# Fitting a nanobody to a nucleotidyltransferase surface

This site asks a binder to cover exposed hydrophobic side chains while also accommodating a nearby lysine, whose charge needs either water or polar partners. It spans helices, strands and loops of a polymerase beta nucleotidyltransferase domain-containing protein from Prevotellaceae, and the sequence shown may be just one domain. The binder is a nanobody (VHH). Every structure and outcome here comes from computation, not from measurement at the bench.

Target sequence: MAEFGIEDEYMEELLDILRQLPEIEQAVVYGSRARGDYHRTSDIDLLLYGEKLTDEVVSTLRTKLYYSRIPYLFDLNIFDNLTNPTFINNVKRDGKVLYSR

Starting nanobody: QVQLVESGGGLVQSGDSLRLSCTASGRISRAFDMGWYRQAPGKRRELVADIFLNGVTNYADSVKGRFTISRDNTKDTVYLQMNSLKPEDTAVYYCNALALSDMTNYWGKGTQVTVSS

In silico complex, binder last:
Amino acid sequence: MAEFGIEDEYMEELLDILRQLPEIEQAVVYGSRARGDYHRTSDIDLLLYGEKLTDEVVSTLRTKLYYSRIPYLFDLNIFDNLTNPTFINNVKRDGKVLYSR
Amino acid sequence: QVQLVESGGGLVQSGDSLRLSCTASGRISRAFDMGWYRQAPGKRRELVADIFLNGVTNYADSVKGRFTISRDNTKDTVYLQMNSLKPEDTAVYYCNALALSDMTNYWGKGTQVTVSS
Repeated sequence: MAEFGIEDEYMEELLDILRQLPEIEQAVVYGSRARGDYHRTSDIDLLLYGEKLTDEVVSTLRTKLYYSRIPYLFDLNIFDNLTNPTFINNVKRDGKVLYSR
Repeated sequence: QVQLVESGGGLVQSGDSLRLSCTASGRISRAFDMGWYRQAPGKRRELVADIFLNGVTNYADSVKGRFTISRDNTKDTVYLQMNSLKPEDTAVYYCNALALSDMTNYWGKGTQVTVSS
């Protein structure tokens, strides 16, 4: 099985989409895909970081992913919007870098 | 390479205050999280407090109300203000930083805090 359970061709498309949005400096996978205990239909949980990253950029990313060939749903969060310490600690424990600009 | 340099430890009396500081140097562009752990002889290392890049803090129950963590957004530096120190606070205090660039934990060498009665 490919990295995070994402087939190489879909990973390449994901990385190409992320590169199109320079405000996204880094994407971190968390949750079951980062731990390796995902189900075949599990969402891909991404935490996004960038000093200029906005909700509008994330909305653009969501649209690009929707029209892509990638057959998975994405749960997208912005690092600076996190407020729940338990969630932050889970990312701290399990998170893995998927993409750095 | 990343290095964490702690300062501020020492020997104090019960009820005193100390301020610890820790600076990340090297190629850590930003720390996702910085914080302090402590380890007393014969005990497991435990979280004392941490602070995330966005300012969210977390404290061990045993230090709430007495310790305050803060960070300098411009220097990758974290501080721990320790008030009303008790003998049970005696431990080696370790700085920790989780580097955003690689999601890898880095540790300082530790600084001794000793609180006598």

Numbering is sequential along each chain, with no antibody scheme applied. At the start, binder F32 lies against target F79, I88, V91 and K92, and binder D33 and D50 form salt bridges with that lysine. CDR2 meets the region around target I88, while CDR3 reaches the strands bearing target Q26, V28 and Y49. Each candidate is made from, and compared with, the best design so far, called the parent.

## Around the target's lysine

The first candidate carries D33S in CDR1, replacing an aspartate that rests against target K92 and pairs with its charge. Predicted affinity is higher, and this becomes the parent. Serine keeps the contact through a hydrogen bond, while binder N54 gains target F79 and binder V56 gains target P85. With binder D50 already supplying a countercharge, a smaller neutral residue may let the loops settle closer.

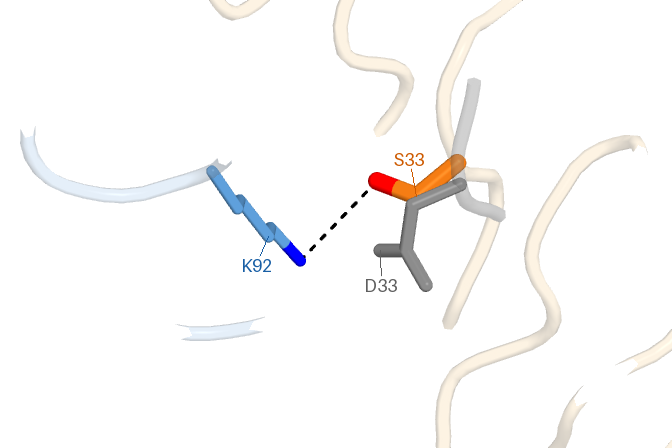
D33S beside target K92, with the old side chain gray, the new one orange and the target's residues blue. Only one of the repeated predictions is pictured each time, with dashes for its possible hydrogen bonds; the text goes by what most predictions agree on, which may be fewer bonds.

L98V shortens a CDR3 side chain that also leans on target K92. The candidate is expected to be a much stronger binder and is carried forward. Valine still touches the lysine, which now hydrogen bonds to binder Y37 and N96 instead of S33. Binder N58 also reaches target P85, though binder M103 loses target V97. The likely gain is room for the lysine to reach these polar partners.

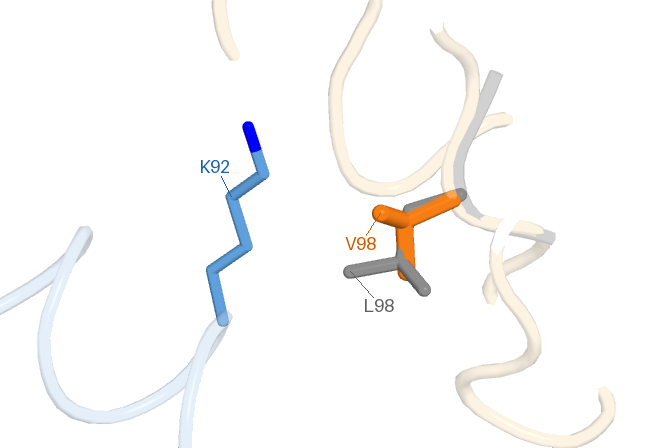
L98V shown with target K92.

## The helical face and the loops that meet it

In CDR2, F52Y adds a hydroxyl to a ring touching target P85, I88 and N89. The calculation favors it, so the tyrosine stays. The ring keeps the proline and isoleucine, loses the asparagine and makes no new hydrogen bond to the target. These contacts do not explain the improvement.

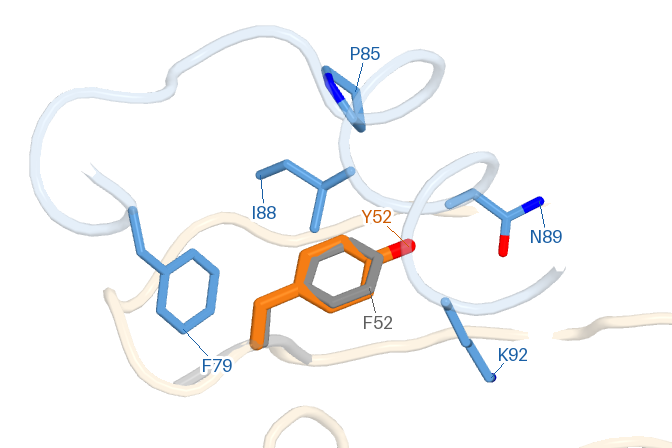
F52Y with target F79, P85, I88, N89 and K92.

F32Y makes the same chemical change in CDR1, on the ring surrounded by target F79, I88, V91 and K92. Predicted affinity is much lower. Tyrosine keeps those neighbors and hydrogen bonds to the backbone of target I88, but binder Y52 loses target P85. Fitting a hydroxyl into this largely nonpolar spot probably costs more in desolvation and displacement than the bond repays.

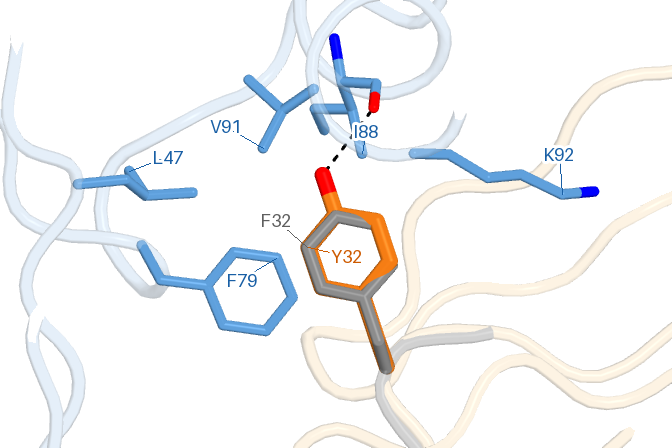
F32Y among target L47, F79, I88, V91 and K92.

Next door, S33R replaces a serine that now only grazes target K92. The calculation strongly disfavors this candidate and cannot place it reliably on the target. There are no contacts to interpret, though a long cation beside the lysine plausibly brings both crowding and repulsion.

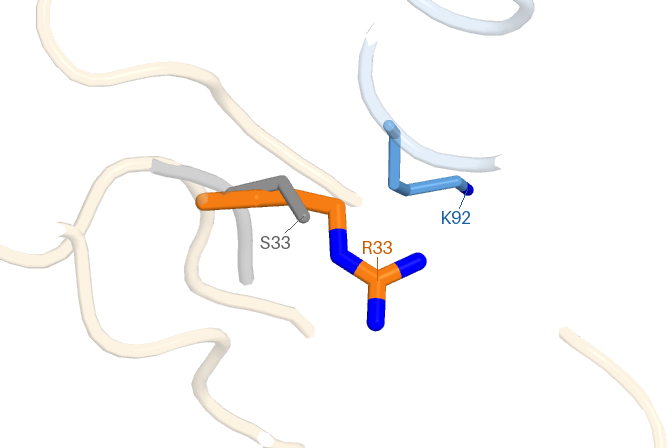
S33R and target K92.

The next candidate is D50A+N54S+L100M. In the parent, D50 pairs with target K92, and N54 touches target F79 and hydrogen bonds to the backbone of F79 and L82. Binder L100 contacts target Q26 and Y49, bonding to the glutamine through its own backbone. A much weaker binder is expected. Alanine makes no lasting contact, and binder Y37 loses its bond to the lysine too. Serine keeps the bond to target L82 and touches D80, while methionine reaches target F79. Stripping partners from the lysine is a likely cost, but the substitutions cannot be separated.

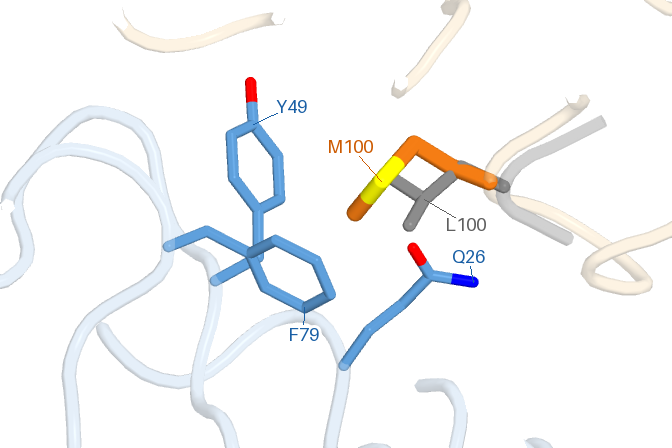
L100M, one of this candidate's substitutions, with target Q26, Y49 and F79.

F32Y+L53F+V98L enlarges the ring at the center of the hydrophobic patch, the leucine against target Y49 and F79, and the valine against target K92. Predicted affinity falls sharply. Y32 again bonds to the backbone of target I88, F53 meets target F79, L82 and I88, and the lysine exchanges binder Y37 for S33 as a partner. Since Y32 and L98 are each disfavored in single comparisons, the result says little about F53.

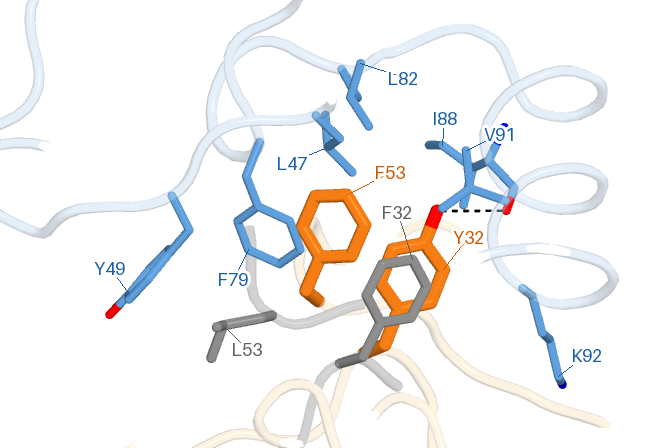
F32Y and L53F with target L47, Y49, F79, L82, I88, V91 and K92.

## The strand side and its neighbors

D102R reverses a charge in CDR3, where the aspartate only brushes target Q26 and V97. The calculation disfavors it. Arginine has just a marginal contact with the valine, and binder M103 loses target V28. The long side chain may disturb how the loop presents that methionine.

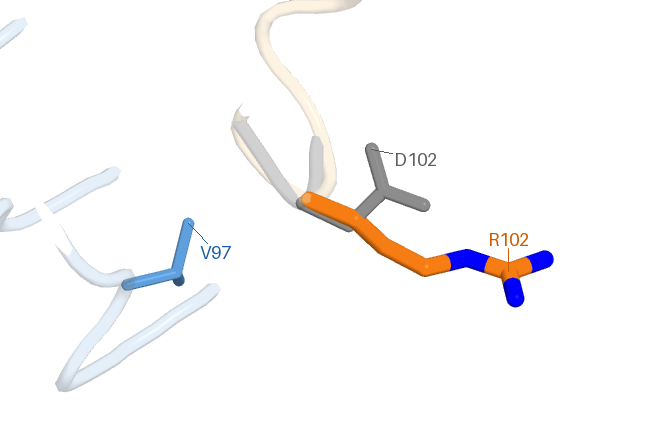
D102R near target V97.

L53D puts a carboxylate in place of the CDR2 leucine lying against target Y49 and F79. Predicted affinity is essentially unchanged, and the parent is kept. Aspartate retains the phenylalanine contact but sits near the like charge of target D80, while the backbone of binder S101 gains a bond to target Q26. The leucine's hydrophobic contact appears dispensable.

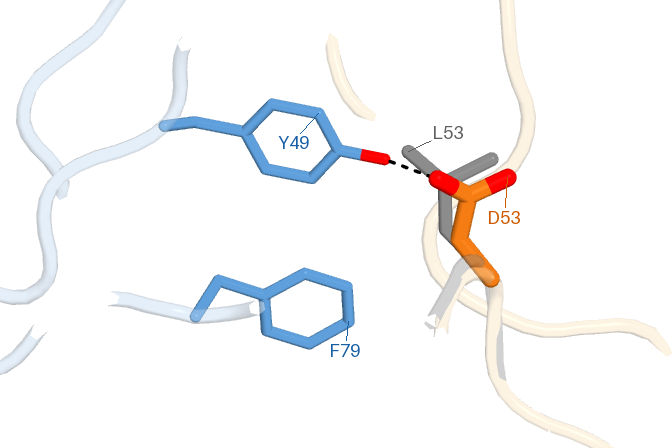
L53D with target Y49 and F79.

S33Q offers a longer, neutral side chain where serine skims target K92. This candidate is expected to be a far weaker binder, and again no trustworthy arrangement emerges. Because glutamine fares like arginine without carrying a charge, limited space is the simpler explanation for both.

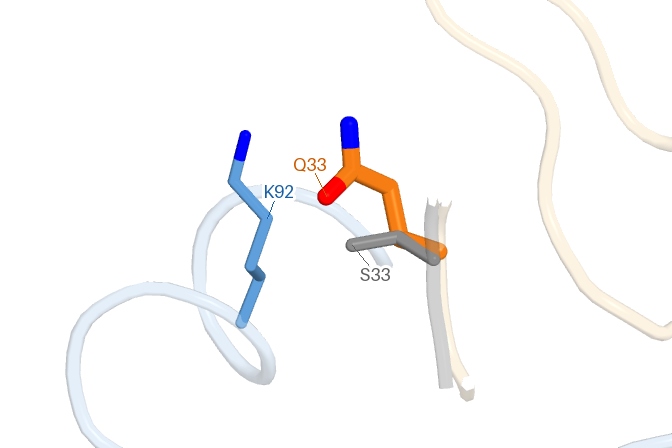
S33Q and target K92.

R30L+L100Q+S101F alters CDR1 and CDR3 together. Binder R30 touches and hydrogen bonds to target Y49 and forms a salt bridge with target E51. Binder L100 meets target Q26 and Y49, and S101 lies at the fringe of target Q26, V97 and S100. The combination is strongly disfavored by the calculation. L30 has no persistent contact, Q100 keeps the backbone bond and the tyrosine contact, and F101 remains peripheral. Poorer coverage of target Y49 may contribute, though no substitution is isolated.

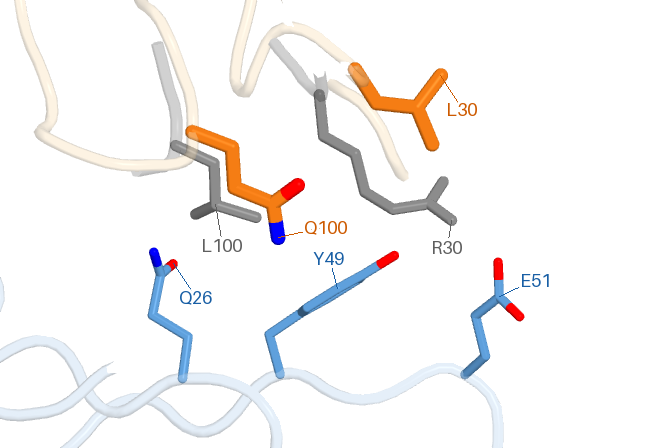
L100Q and R30L with target Q26, Y49 and E51.

R30K+L53G+D102T changes that same arginine, the leucine against target Y49 and F79, and the aspartate at the edge of target Q26 and V97. Predicted affinity is higher, and all three substitutions pass into the new parent. K30 lies against target Y49 without the hydrogen bond or salt bridge, G53 and T102 make only glancing contacts, and binder S33 settles against target K92. Less bulk may improve the overall fit, but no single substitution can take the credit.

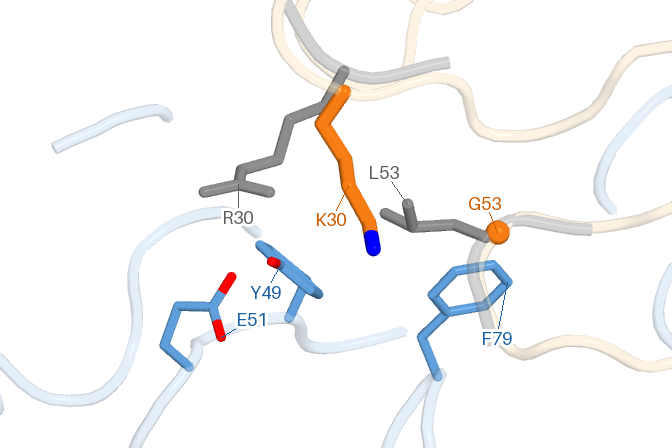
R30K and L53G with target Y49, E51 and F79.

## The hydrophobic patch and its rim

N105V replaces a CDR3 asparagine in slight contact with target K92. The calculation has no real preference, so the asparagine remains. Valine makes no sustained contact, suggesting that this position lies outside the working interface.

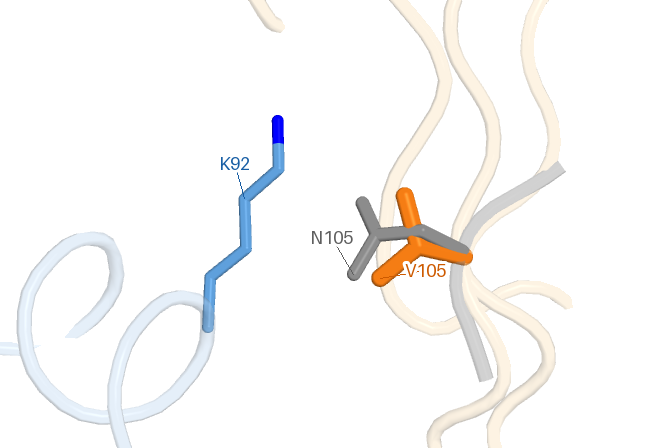
N105V and target K92.

F32L+Y52F+G53L changes the ring against target F79, I88, V91 and K92, the tyrosine on target P85 and I88, and the glycine just within reach of target F79. Predicted affinity is far lower. F52 regains target N89 and L53 regains Y49 and F79, but L32 loses target I88 and V91. An underfilled patch is a plausible cause, although the candidate also undoes the favored F52Y.

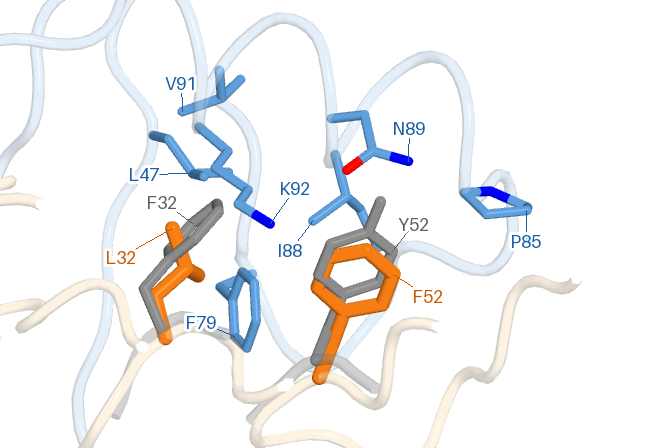
F32L and Y52F with target L47, F79, P85, I88, N89, V91 and K92.

V56Y enlarges a CDR2 valine that sits against target T83, P85 and I88. A much weaker binder is expected. Tyrosine hydrogen bonds to the backbone of target T83 and keeps T83 and P85 as neighbors, but loses I88. As at binder position 32, a new bond accompanies a worse prediction. Here the compact valine probably fits against the isoleucine in a way the ring cannot.

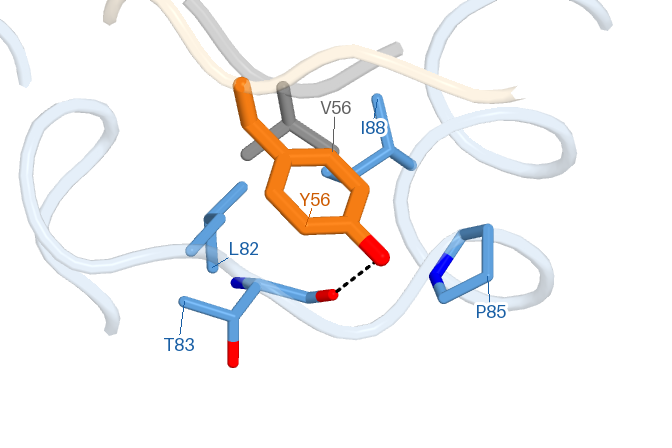
V56Y with target L82, T83, P85 and I88.

D50F+N96Q+L100M changes the salt bridge partner of target K92, one of its hydrogen bond partners, and the leucine on target Y49. The calculation disfavors it heavily. F50 touches the lysine without balancing its charge, Q96 keeps the hydrogen bond, and M100 spreads across target Q26, Y49 and F79. Binder S33 and Y52 lose target K92 and P85, respectively. Losing the salt bridge is the natural suspect, but both candidates that remove D50 also carry L100M.

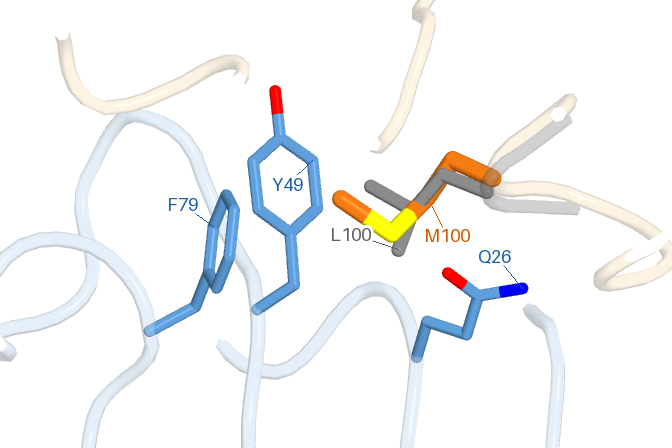
L100M from this combination, with target Q26, Y49 and F79.

## CDR3 along the target's strands

S33A+L100K+S101V replaces the serine against target K92, the leucine against target Y49, and the serine bordering target Q26, V97 and S100. Predicted affinity is lower. Alanine and lysine preserve their predecessors' contacts, and the backbones of K100 and V101 both bond to target Q26. The contacts offer no clear explanation, though the lost hydroxyl or the new charge could matter.

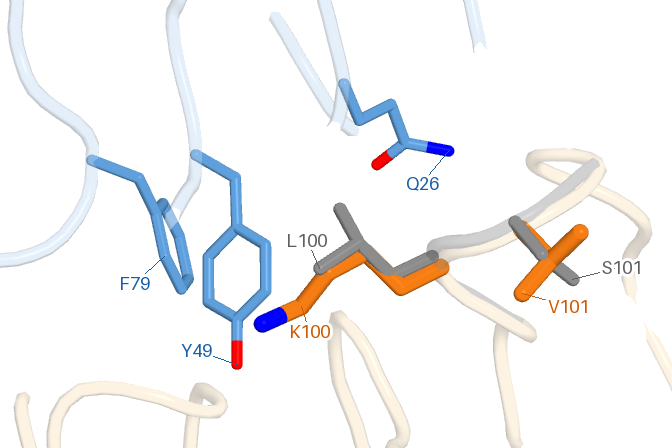
L100K and L100's neighboring substitution S101V with target Q26, Y49 and F79.

S101R changes only that peripheral serine near target Q26, V97 and S100. The candidate is expected to bind about as well as the parent, which stays. The new arginine hydrogen bonds to the backbone of the target's own R101, while binder M103 loses target G95. An exposed bond like this may gain little over bonding to water.

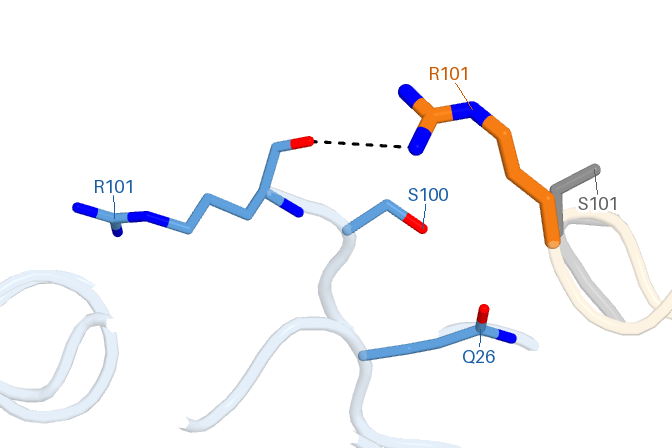
Binder S101R with target Q26, S100 and R101.

S101Y puts a ring in place of the same lightly engaged serine. Predicted affinity again holds level, and the parent is retained. Tyrosine hydrogen bonds to target E25, touches Y49 and bonds through its backbone to Q26, while binder M103 again loses target G95. The position seems to accept very different side chains without rewarding them.

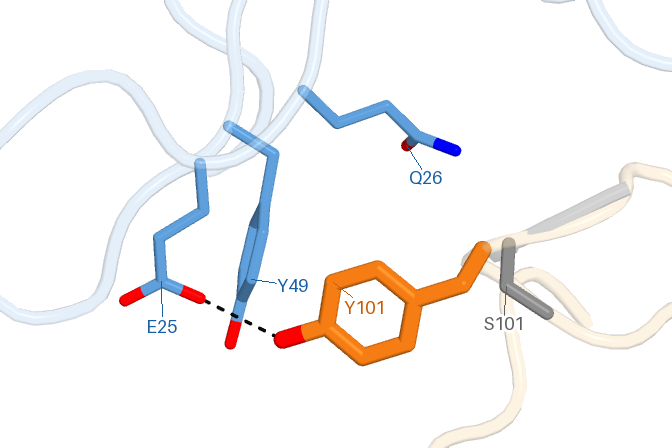
S101Y with target E25, Q26 and Y49.

## The assembled interface

The best design carries R30K+D33S+F52Y+L53G+L98V+D102T. Its predicted affinity is far higher than that of the starting nanobody, and its interface is modelled with confidence.

Best design: QVQLVESGGGLVQSGDSLRLSCTASGRISKAFSMGWYRQAPGKRRELVADIYGNGVTNYADSVKGRFTISRDNTKDTVYLQMNSLKPEDTAVYYCNAVALSTMTNYWGKGTQVTVSS

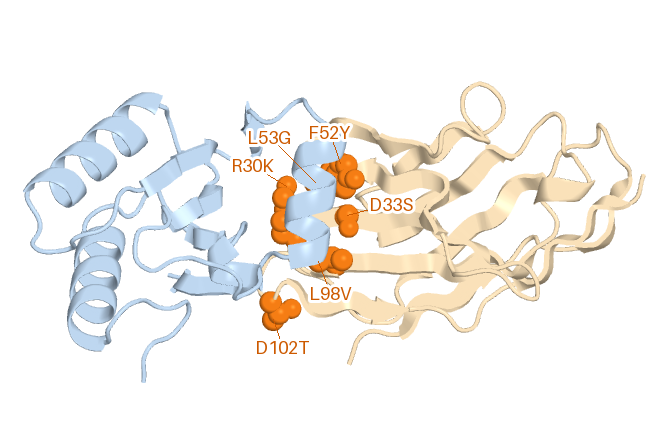
The whole final complex, with the target pale blue, the binder pale orange and the side chains that differ from the start as orange spheres.

## What this target wants from a binder

The predictions favor a roomy polar setting for target K92. Binder D50 supplies the countercharge and Y37 and N96 supply hydrogen bonds, although none of these is tested alone. The evidence is more direct for keeping the lysine's other neighbors small, with serine at binder position 33 and valine at 98.

On the hydrophobic patch, they favor phenylalanine at binder position 32 against target F79, I88 and V91, with tyrosine at 52 and a compact valine at 56 covering target P85 and I88. Binder N54 holds the backbone of target F79 and L82. Along the strands, the favored design rests binder K30 and L100 on target Y49, and M103 on target V28, V91, G95 and V97. Binder position 53 needs no large hydrophobic group, and 101 and 105 tolerate the single substitutions tried.

The calculations argue against long side chains at binder position 33, leucine at 98, tyrosine at 32 or 56, and arginine at 102. More broadly, they favor close packing around the target's lysine and hydrophobic patch over extra hydrogen bonds that disturb that fit.